# A nanobody against a bacterial enamine/imine deaminase

Let's begin with the starting design, a 113-residue nanobody, and how it sat on a bacterial enamine/imine deaminase.

The target: MSRRTVNASNAAAVGPYSHATWAGDLLFCSGQTPLDPSNGKLVDGNVADQTRQCFDNLFQVLEAAGLEPDDVVSVNVYLTDMDDFAQMNEIYATRFSSPYPARTTIGCASLPLGARIEIGLTAKRHS

The starting binder: DVQLQASGGGSVQAGGSLRLSCVASQNGVFRGAAGWYRQVPGSQRERVALIVSEIIRYAGSVEGRFTISRDNAKNSIYLQMNNLKPEDSAVYYCRAYRKVIYWGQGTQVTVSS

Structure prediction before any mutation:
Amino acid sequence: MSRRTVNASNAAAVGPYSHATWAGDLLFCSGQTPLDPSNGKLVDGNVADQTRQCFDNLFQVLEAAGLEPDDVVSVNVYLTDMDDFAQMNEIYATRFSSPYPARTTIGCASLPLGARIEIGLTAKRHS
Amino acid sequence: DVQLQASGGGSVQAGGSLRLSCVASQNGVFRGAAGWYRQVPGSQRERVALIVSEIIRYAGSVEGRFTISRDNAKNSIYLQMNNLKPEDSAVYYCRAYRKVIYWGQGTQVTVSS
Repeated sequence: MSRRTVNASNAAAVGPYSHATWAGDLLFCSGQTPLDPSNGKLVDGNVADQTRQCFDNLFQVLEAAGLEPDDVVSVNVYLTDMDDFAQMNEIYATRFSSPYPARTTIGCASLPLGARIEIGLTAKRHS
Repeated sequence: DVQLQASGGGSVQAGGSLRLSCVASQNGVFRGAAGWYRQVPGSQRERVALIVSEIIRYAGSVEGRFTISRDNAKNSIYLQMNNLKPEDSAVYYCRAYRKVIYWGQGTQVTVSS
């Protein structure tokens, strides 16, 4: 049985991966850097601007799957500098409603294209 | 600032109908994800209906009785509620997601047995 995939209409090129894949009712979304889909470059801004762009990119994938932020069950946040946690968290809080999804936040050595943040998530289609 | 104004609540006997409306103060607010939630005191808000990318989903407890619709020309969403039951009594909130979350102020629905 071939893999069921989702790709956002924002036309951002992807490598050898899909924007998301279904496993039953679970949607596994690829991590998104703060890449501007209109020009293929990272947004020039502080970590708050980059966090907004990561979520905008992820939520376009959710929309393509017929899902929305209340369907998210787990979020992974990757930062290259944990001093950015507070700014990231301020934007994060505007993107979900209580009760919040599970979350893991870690510091990493580097991210693709020199990004300061990358976010991935898993969502569930409710039945 | 975007404002969502919910209306159409009221009191009705079991088996009756109500139609809720929600109007956004700006164009395009409902073109992303749009939906209706309800809350009884002491409980978490429950999503009862959702529209995303032409896909409509309902909570099992209301499927077949409630119908969500969207009119982008009027910047509005609606919830037609038929065959109402006392357990449908709640404050109903409209919600939109377009980059950020927008909530309406709520409208009370009371269904007497």

Residues are numbered sequentially along each chain, with no antibody scheme. Every structure and outcome here was computed, and none was tested experimentally.

The nanobody sat over an acidic patch, the target's Glu68, Asp70 and Asp71, meeting it with framework Tyr37 and Arg47 and with Arg95 of CDR3. On one side, CDR2 covered the target's Glu63 and Gly66. On the other, CDR3 reached the target's Phe59, Pro69, Arg95 and Phe96. In each round, a script made changes to the best design so far, the current lead.

## The flanks of the acidic patch

Round 1 paired V52H with Y97F, and the predicted binding verdict was unfavorable. The binder's Val52 had rested against the target's Glu63, Gly66 and Glu68, and its Tyr97 against Phe59 and Pro69. The variant could not be placed reliably. A bulkier, polar histidine may have fitted poorly, or the tyrosine hydroxyl may have mattered.

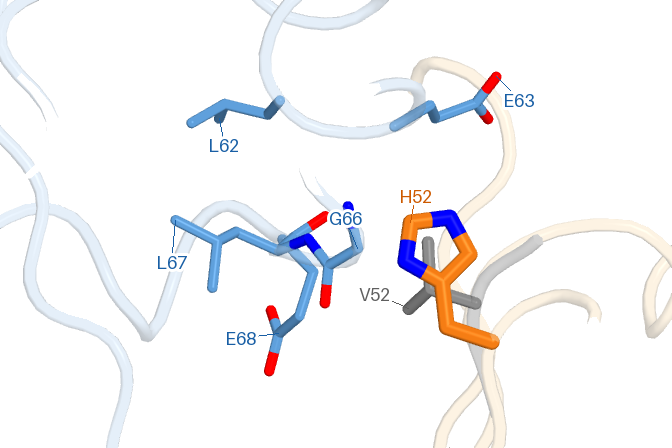
V52H near the target's Glu63, Gly66 and Glu68, with the old side chain gray, the new one orange and target residues blue. Throughout, dashed lines are the polar contacts of just the one model drawn; only those that persist from model to model count as bonds in the text.

In round 2, G32E and I101H left the modelled hold looser than the current lead's. The new glutamate in CDR1 lay against the target's Glu63, where like charges probably repelled. The histidine traded isoleucine's contact with the target's Phe96 for Ser97. The binder's Tyr97 gained a backbone hydrogen bond to the target's Arg95, but its Ala33 lost touch with Glu68.

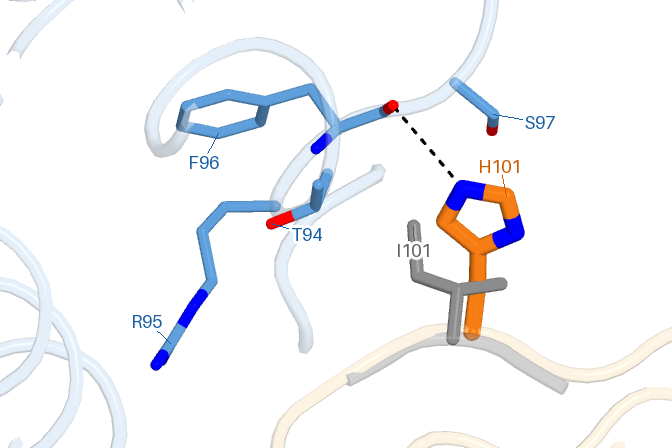
I101H beside the target's Phe96 and Ser97.

Think of round 3, A33R with Y97S, as a large downgrade to predicted binding. No trustworthy arrangement emerged. Arginine may have been too long for the space where alanine had met the target's Glu68, while serine removed the ring that had covered Phe59 and Pro69.

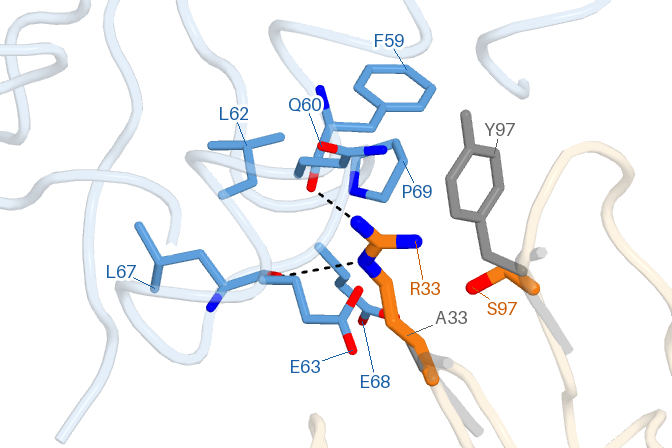
A33R and Y97S near the target's Phe59, Glu68 and Pro69.

Incorporating Y97R and I101L in round 4 reduced predicted affinity. The arginine formed salt bridges with the target's Glu68 and Asp70 and kept Pro69, but gave up Phe59. The leucine left the target's Phe96 and only grazed Ser97, and the binder's Lys99 lost its backbone hydrogen bond to the target's Arg95. New charge pairs apparently did not repay those losses.

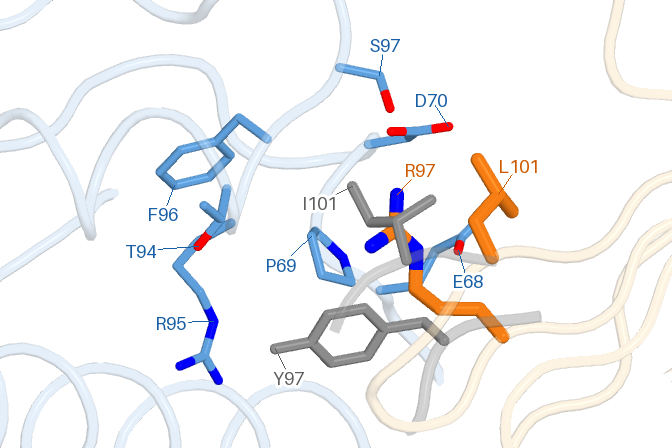
Y97R and I101L among the target's Glu68, Pro69, Asp70 and Ser97.

## CDR2 and the charged center

When round 5 introduced S53R and R57I, predicted binding weakened sharply, and the binder's position became uncertain. Its Ser53 had only brushed the target's Glu63, whereas its Arg57 had hydrogen-bonded to the backbone of Gly66, something an isoleucine side chain cannot do.

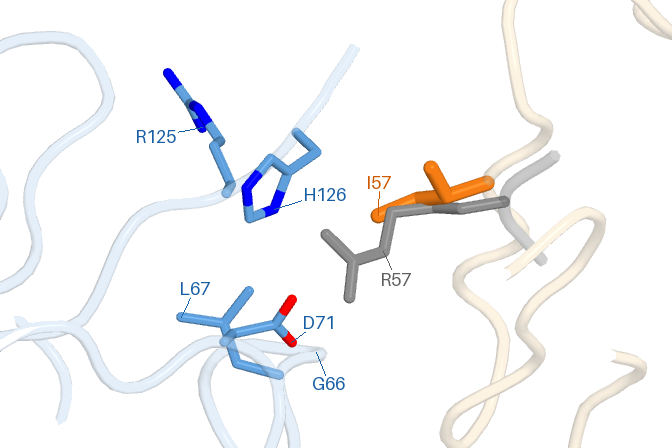
R57I near the target's Gly66, Asp71 and His126.

For S53T, I55K and R95M in round 6, the computed verdict was strongly unfavorable, with no dependable placement. The first two altered CDR2 beside the target's Glu63 and Gly66. The likeliest cost, though, came from methionine, which removed the charge behind the binder's Arg95 salt bridges to Glu68 and Asp70.

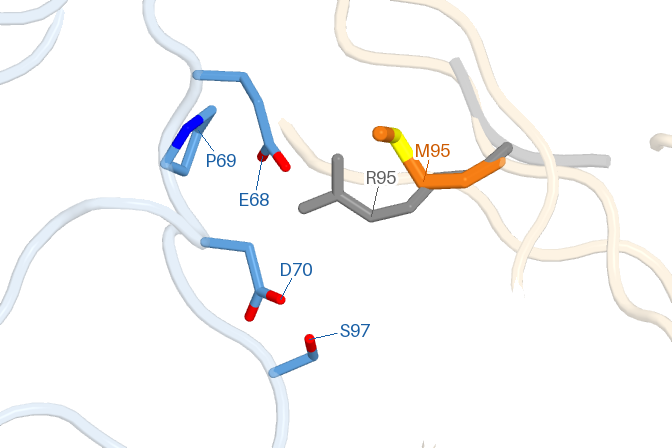
R95M beside the target's Glu68 and Asp70.

A33S and L50A, in round 7, left the predicted grip far looser. Both original residues had leaned on the target's Glu68, and the variant found no convincing fit. Shrinking the leucine may have opened a gap, while serine added a polar group to a nonpolar contact.

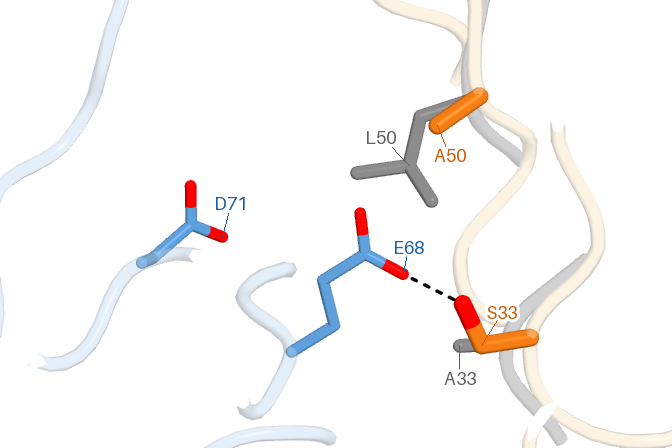
L50A and A33S near the target's Glu68 and Asp71.

Round 8, S53R with I55N, was an upgrade to modelled binding and became the current lead. Where serine had hardly reached the target's Glu63, arginine lay along it, formed a salt bridge and hydrogen-bonded to Gln60. Asparagine kept isoleucine's contact with the target's Gly66. The new charge pair was the plausible source of the gain, which also cast suspicion on R57I in round 5.

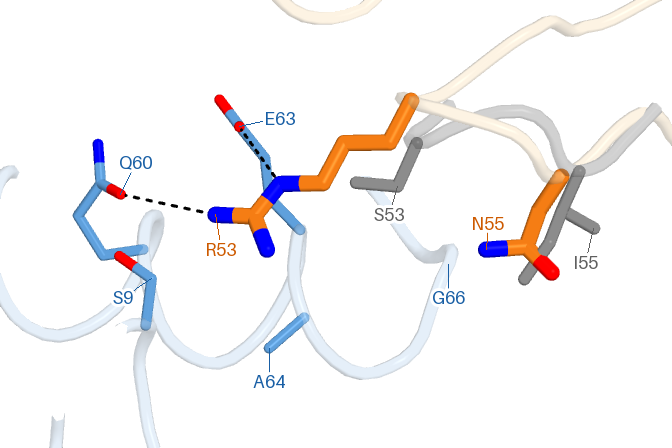
S53R and I55N by the target's Gln60, Glu63 and Gly66.

Incorporating L50H, V52L and R53A in round 9 cut predicted affinity steeply and left the complex ill-defined. Alanine could not keep the binder's links to the target's Gln60 and Glu63. The other changes reshaped the nonpolar surface over the target's Gly66 and Glu68, so the blame could not be divided.

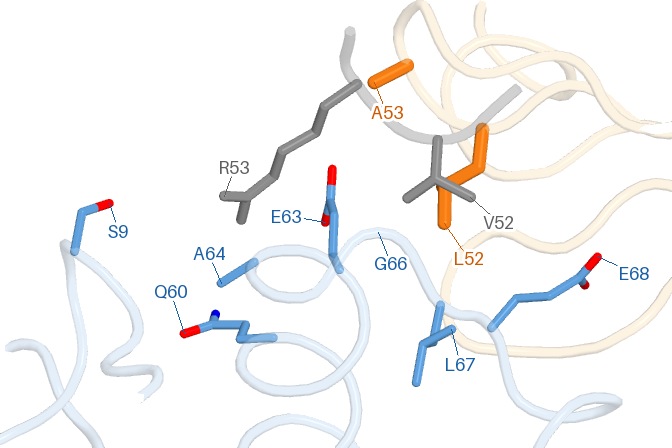
V52L and R53A near the target's Gln60, Glu63 and Gly66.

With G32A and R95I introduced in round 10, binding was expected to weaken greatly, and no reliable structure resulted. Alanine added just a methyl group near the target's Glu63. Isoleucine, like methionine earlier, deprived the target's Glu68 and Asp70 of a positive partner, strengthening the case for the binder's Arg95.

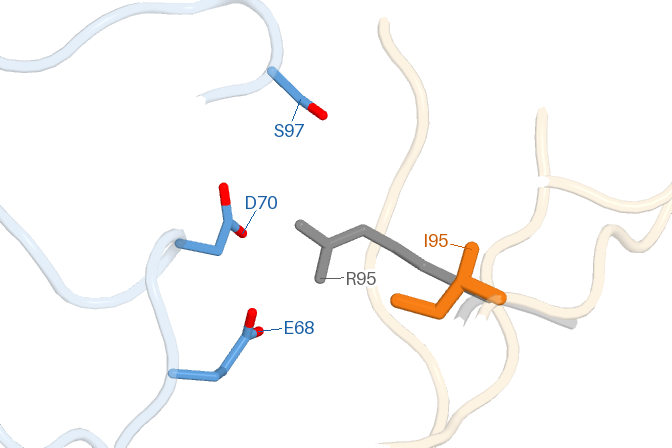
R95I beside the target's Glu68 and Asp70.

## The target's tail and the Thr94 edge

Looking at R53V, R57Y and Y58L in round 11, the predicted verdict was heavily unfavorable. Valine still touched the target's Glu63 but lost the salt bridge and the bond to Gln60. In the current lead, the binder's Arg57 paired with the target's Asp71 and bonded to the His126 backbone. Tyrosine instead lay against His126 and Ser127, bonding to the latter's backbone. The binder's Leu58 made no lasting contact, and its Asn55 left Gly66. Contacts with the target's tail seemed a poor exchange for salt bridges.

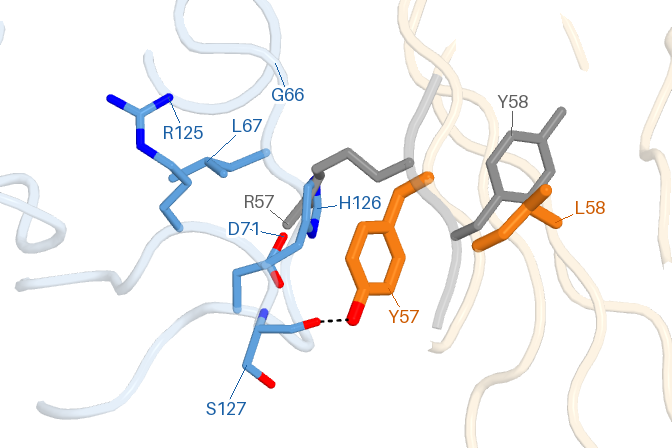
R57Y and Y58L near the target's Asp71, His126 and Ser127.

In round 12, L50Y and V100L left the modelled hold about as it was, and were not kept. Tyrosine rested on the target's Glu68 as leucine had, while the binder's Leu100, like valine, only skimmed Thr94. The binder's Val52 gained contact with Leu67, but its Arg57 lost Asp71 and sat near the target's like-charged Arg125. Position 50 evidently had room for a ring.

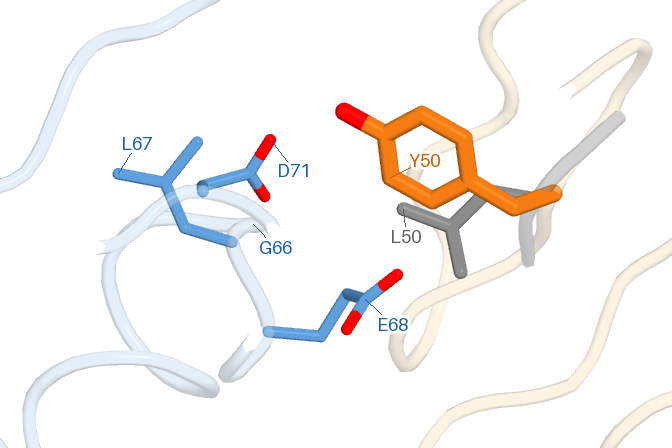
L50Y beside the target's Gly66, Glu68 and Asp71.

Think of round 13, V100I with I101P, as a predicted upgrade, and the new current lead. Isoleucine settled against the target's Thr94, which valine had scarcely reached. Proline gave up firm contact with the target's Phe96 and Ser97, only brushing that stretch. Isoleucine's shape may have suited Thr94 better than leucine's, or proline may have stiffened CDR3 helpfully.

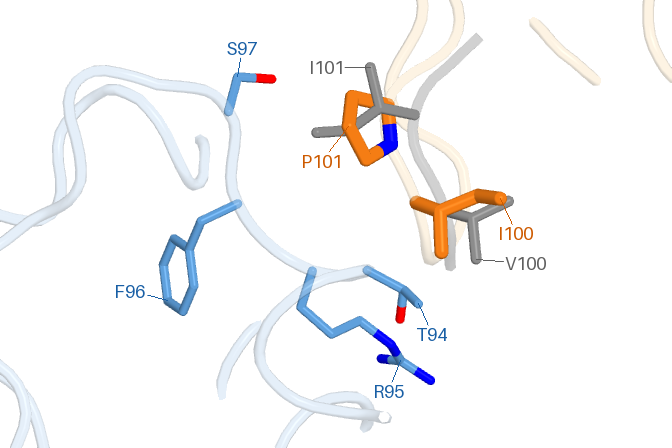
I101P and V100I along the target's Thr94 to Ser97.

## Around Glu63 and Gly66

Incorporating L50E and R53M in round 14 greatly reduced computed affinity, with no credible docking. Glutamate replaced a leucine that had rested on the target's Glu68, inviting repulsion. Methionine kept much of arginine's length but could not reproduce its polar bonds to the target's Glu63 and Gln60.

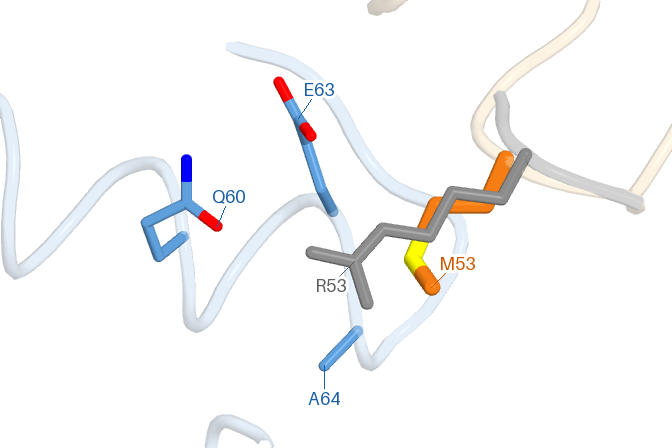
R53M near the target's Gln60, Glu63 and Ala64, with the variant laid onto the earlier design's pose.

When round 15 introduced R31L, G32R and N55R, predicted binding improved, and this variant became the current lead. The binder's position 31 made no lasting contact before or after. Its Arg32 formed a salt bridge with the target's Glu63, the attractive counterpart of round 2's like-charge pairing. Its Arg55 kept the Gly66 contact and added a hydrogen bond to the target's Ala65 backbone. Both arginines plausibly helped.

There were trade-offs. The binder's Arg53 lost its bond to Gln60 and now only grazed Glu63, and its Arg47 lost the bridge to Glu68. The binder's Arg95 kept contact with Asp70 without a salt bridge and gained a bond to Ser97, while its Pro101 settled against the target's Arg95.

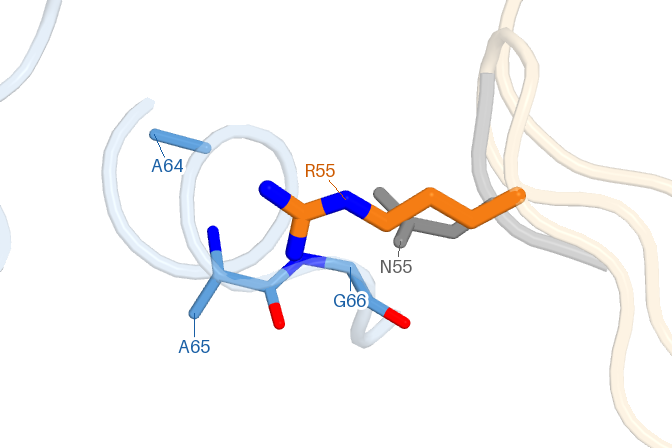
N55R beside the target's Ala64, Ala65 and Gly66.

For L50Q, R53H and A59L in round 16, the modelled verdict was unfavorable. Glutamine hydrogen-bonded to the target's Asp71 and histidine to Glu63, where their predecessors had made only glancing contact. The binder's Leu59 lost alanine's faint touch on Ser127. These contacts did not explain the decline.

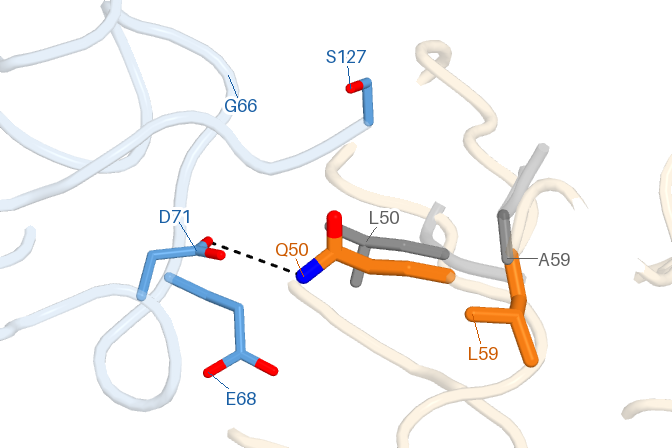
L50Q and A59L near the target's Glu68, Asp71 and Ser127.

L50A and Y97N, in round 17, left the predicted hold much looser and the placement unresolved. Alanine again shrank the binder's position 50, and the small, polar asparagine probably could not replace tyrosine's ring over the target's Phe59 and Pro69.

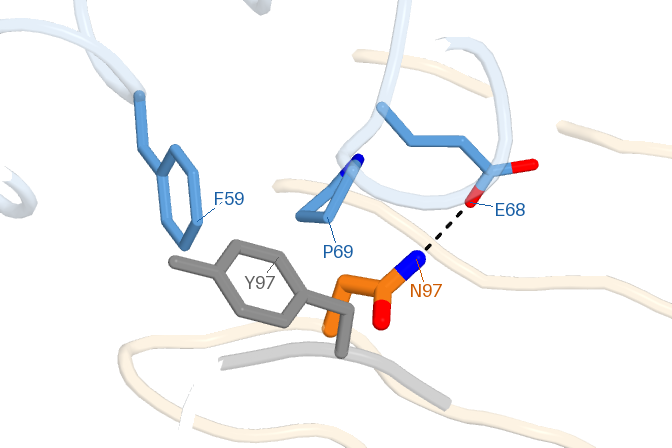
Y97N beside the target's Phe59 and Pro69.

Round 18, V52G with R57K, was a large downgrade to expected binding, without a reliable fit. Glycine removed the side chain touching the target's Glu63, Gly66 and Leu67. Lysine kept the charge but lacked arginine's broad guanidinium group, and may have been unable to engage the target's Asp71 and the Gly66 and His126 backbones together.

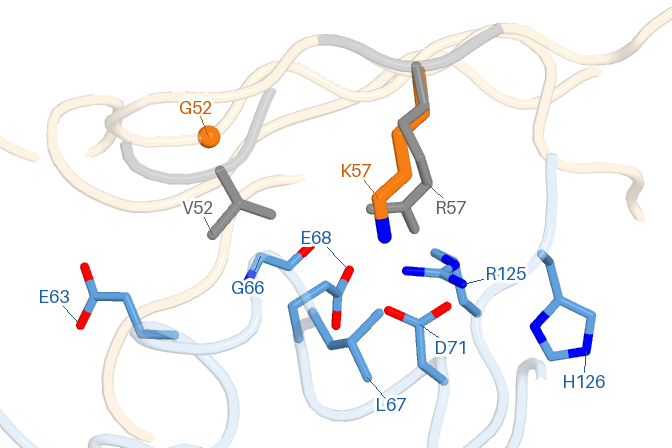
R57K and V52G near the target's Gly66, Asp71 and His126, with the variant laid onto the earlier design's pose.

Incorporating L50G and Y58L in round 19 lowered predicted affinity sharply. Glycine lost leucine's light contacts with the target's Gly66, Glu68 and Asp71, while the binder's Leu58 brushed Ser127 as tyrosine had. The binder's Arg47 regained Glu68, but its Arg57 lost the bond to His126 and its Arg95 the bond to Ser97. Leu50 may have been supporting its neighbors, although Y58L had also featured in round 11's decline.

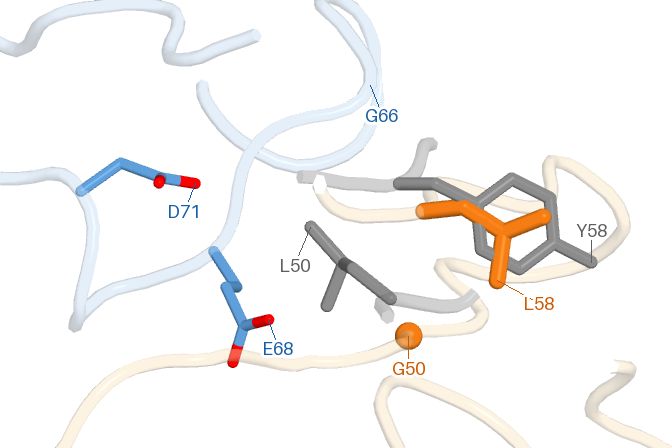
L50G and Y58L, with the target's Gly66, Glu68 and Asp71.

## The interface as a whole

The best design came from round 15 and carried R31L, G32R, S53R, N55R (originally Ile55), V100I and I101P. It was predicted to bind far better than the start, with a confidently modelled interface.

Its sequence: DVQLQASGGGSVQAGGSLRLSCVASQNGVFLRAAGWYRQVPGSQRERVALIVRERIRYAGSVEGRFTISRDNAKNSIYLQMNNLKPEDSAVYYCRAYRKIPYWGQGTQVTVSS

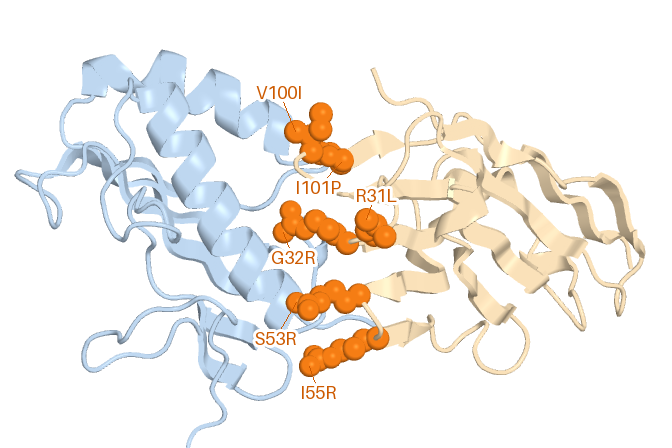
The whole final complex, with the target pale blue, the binder pale orange and side chains that differ from the start as orange spheres.

So what did this target want? Changes always came in groups, so each position's role remained an inference, but the predictions favored well-placed positive charges. The binder's Arg32 met the target's Glu63, its Arg95 met Glu68, its Arg47 and Arg57 met Asp71, and its Lys99 met Asp56. Hydrogen bonds ran from the binder's Arg55 and Arg57 to the target's backbone, from Tyr37 to Asp70 and from Trp103 to Ser97. Arginine was also favored at binder position 53, though its contact had faded.

Between the charges, the predictions favored close nonpolar fits in the binder: a small Ala33, a compact Val52, leucine or tyrosine at 50, Tyr97 over the target's Phe59 and Pro69, and Ile100 with Pro101 along the target's Thr94 and Arg95. They argued against putting acids beside the target's Glu63 or Glu68, shrinking binder positions 50 or 52, replacing the binder's Arg57 or Arg95, or giving up its Tyr97, even for new salt bridges.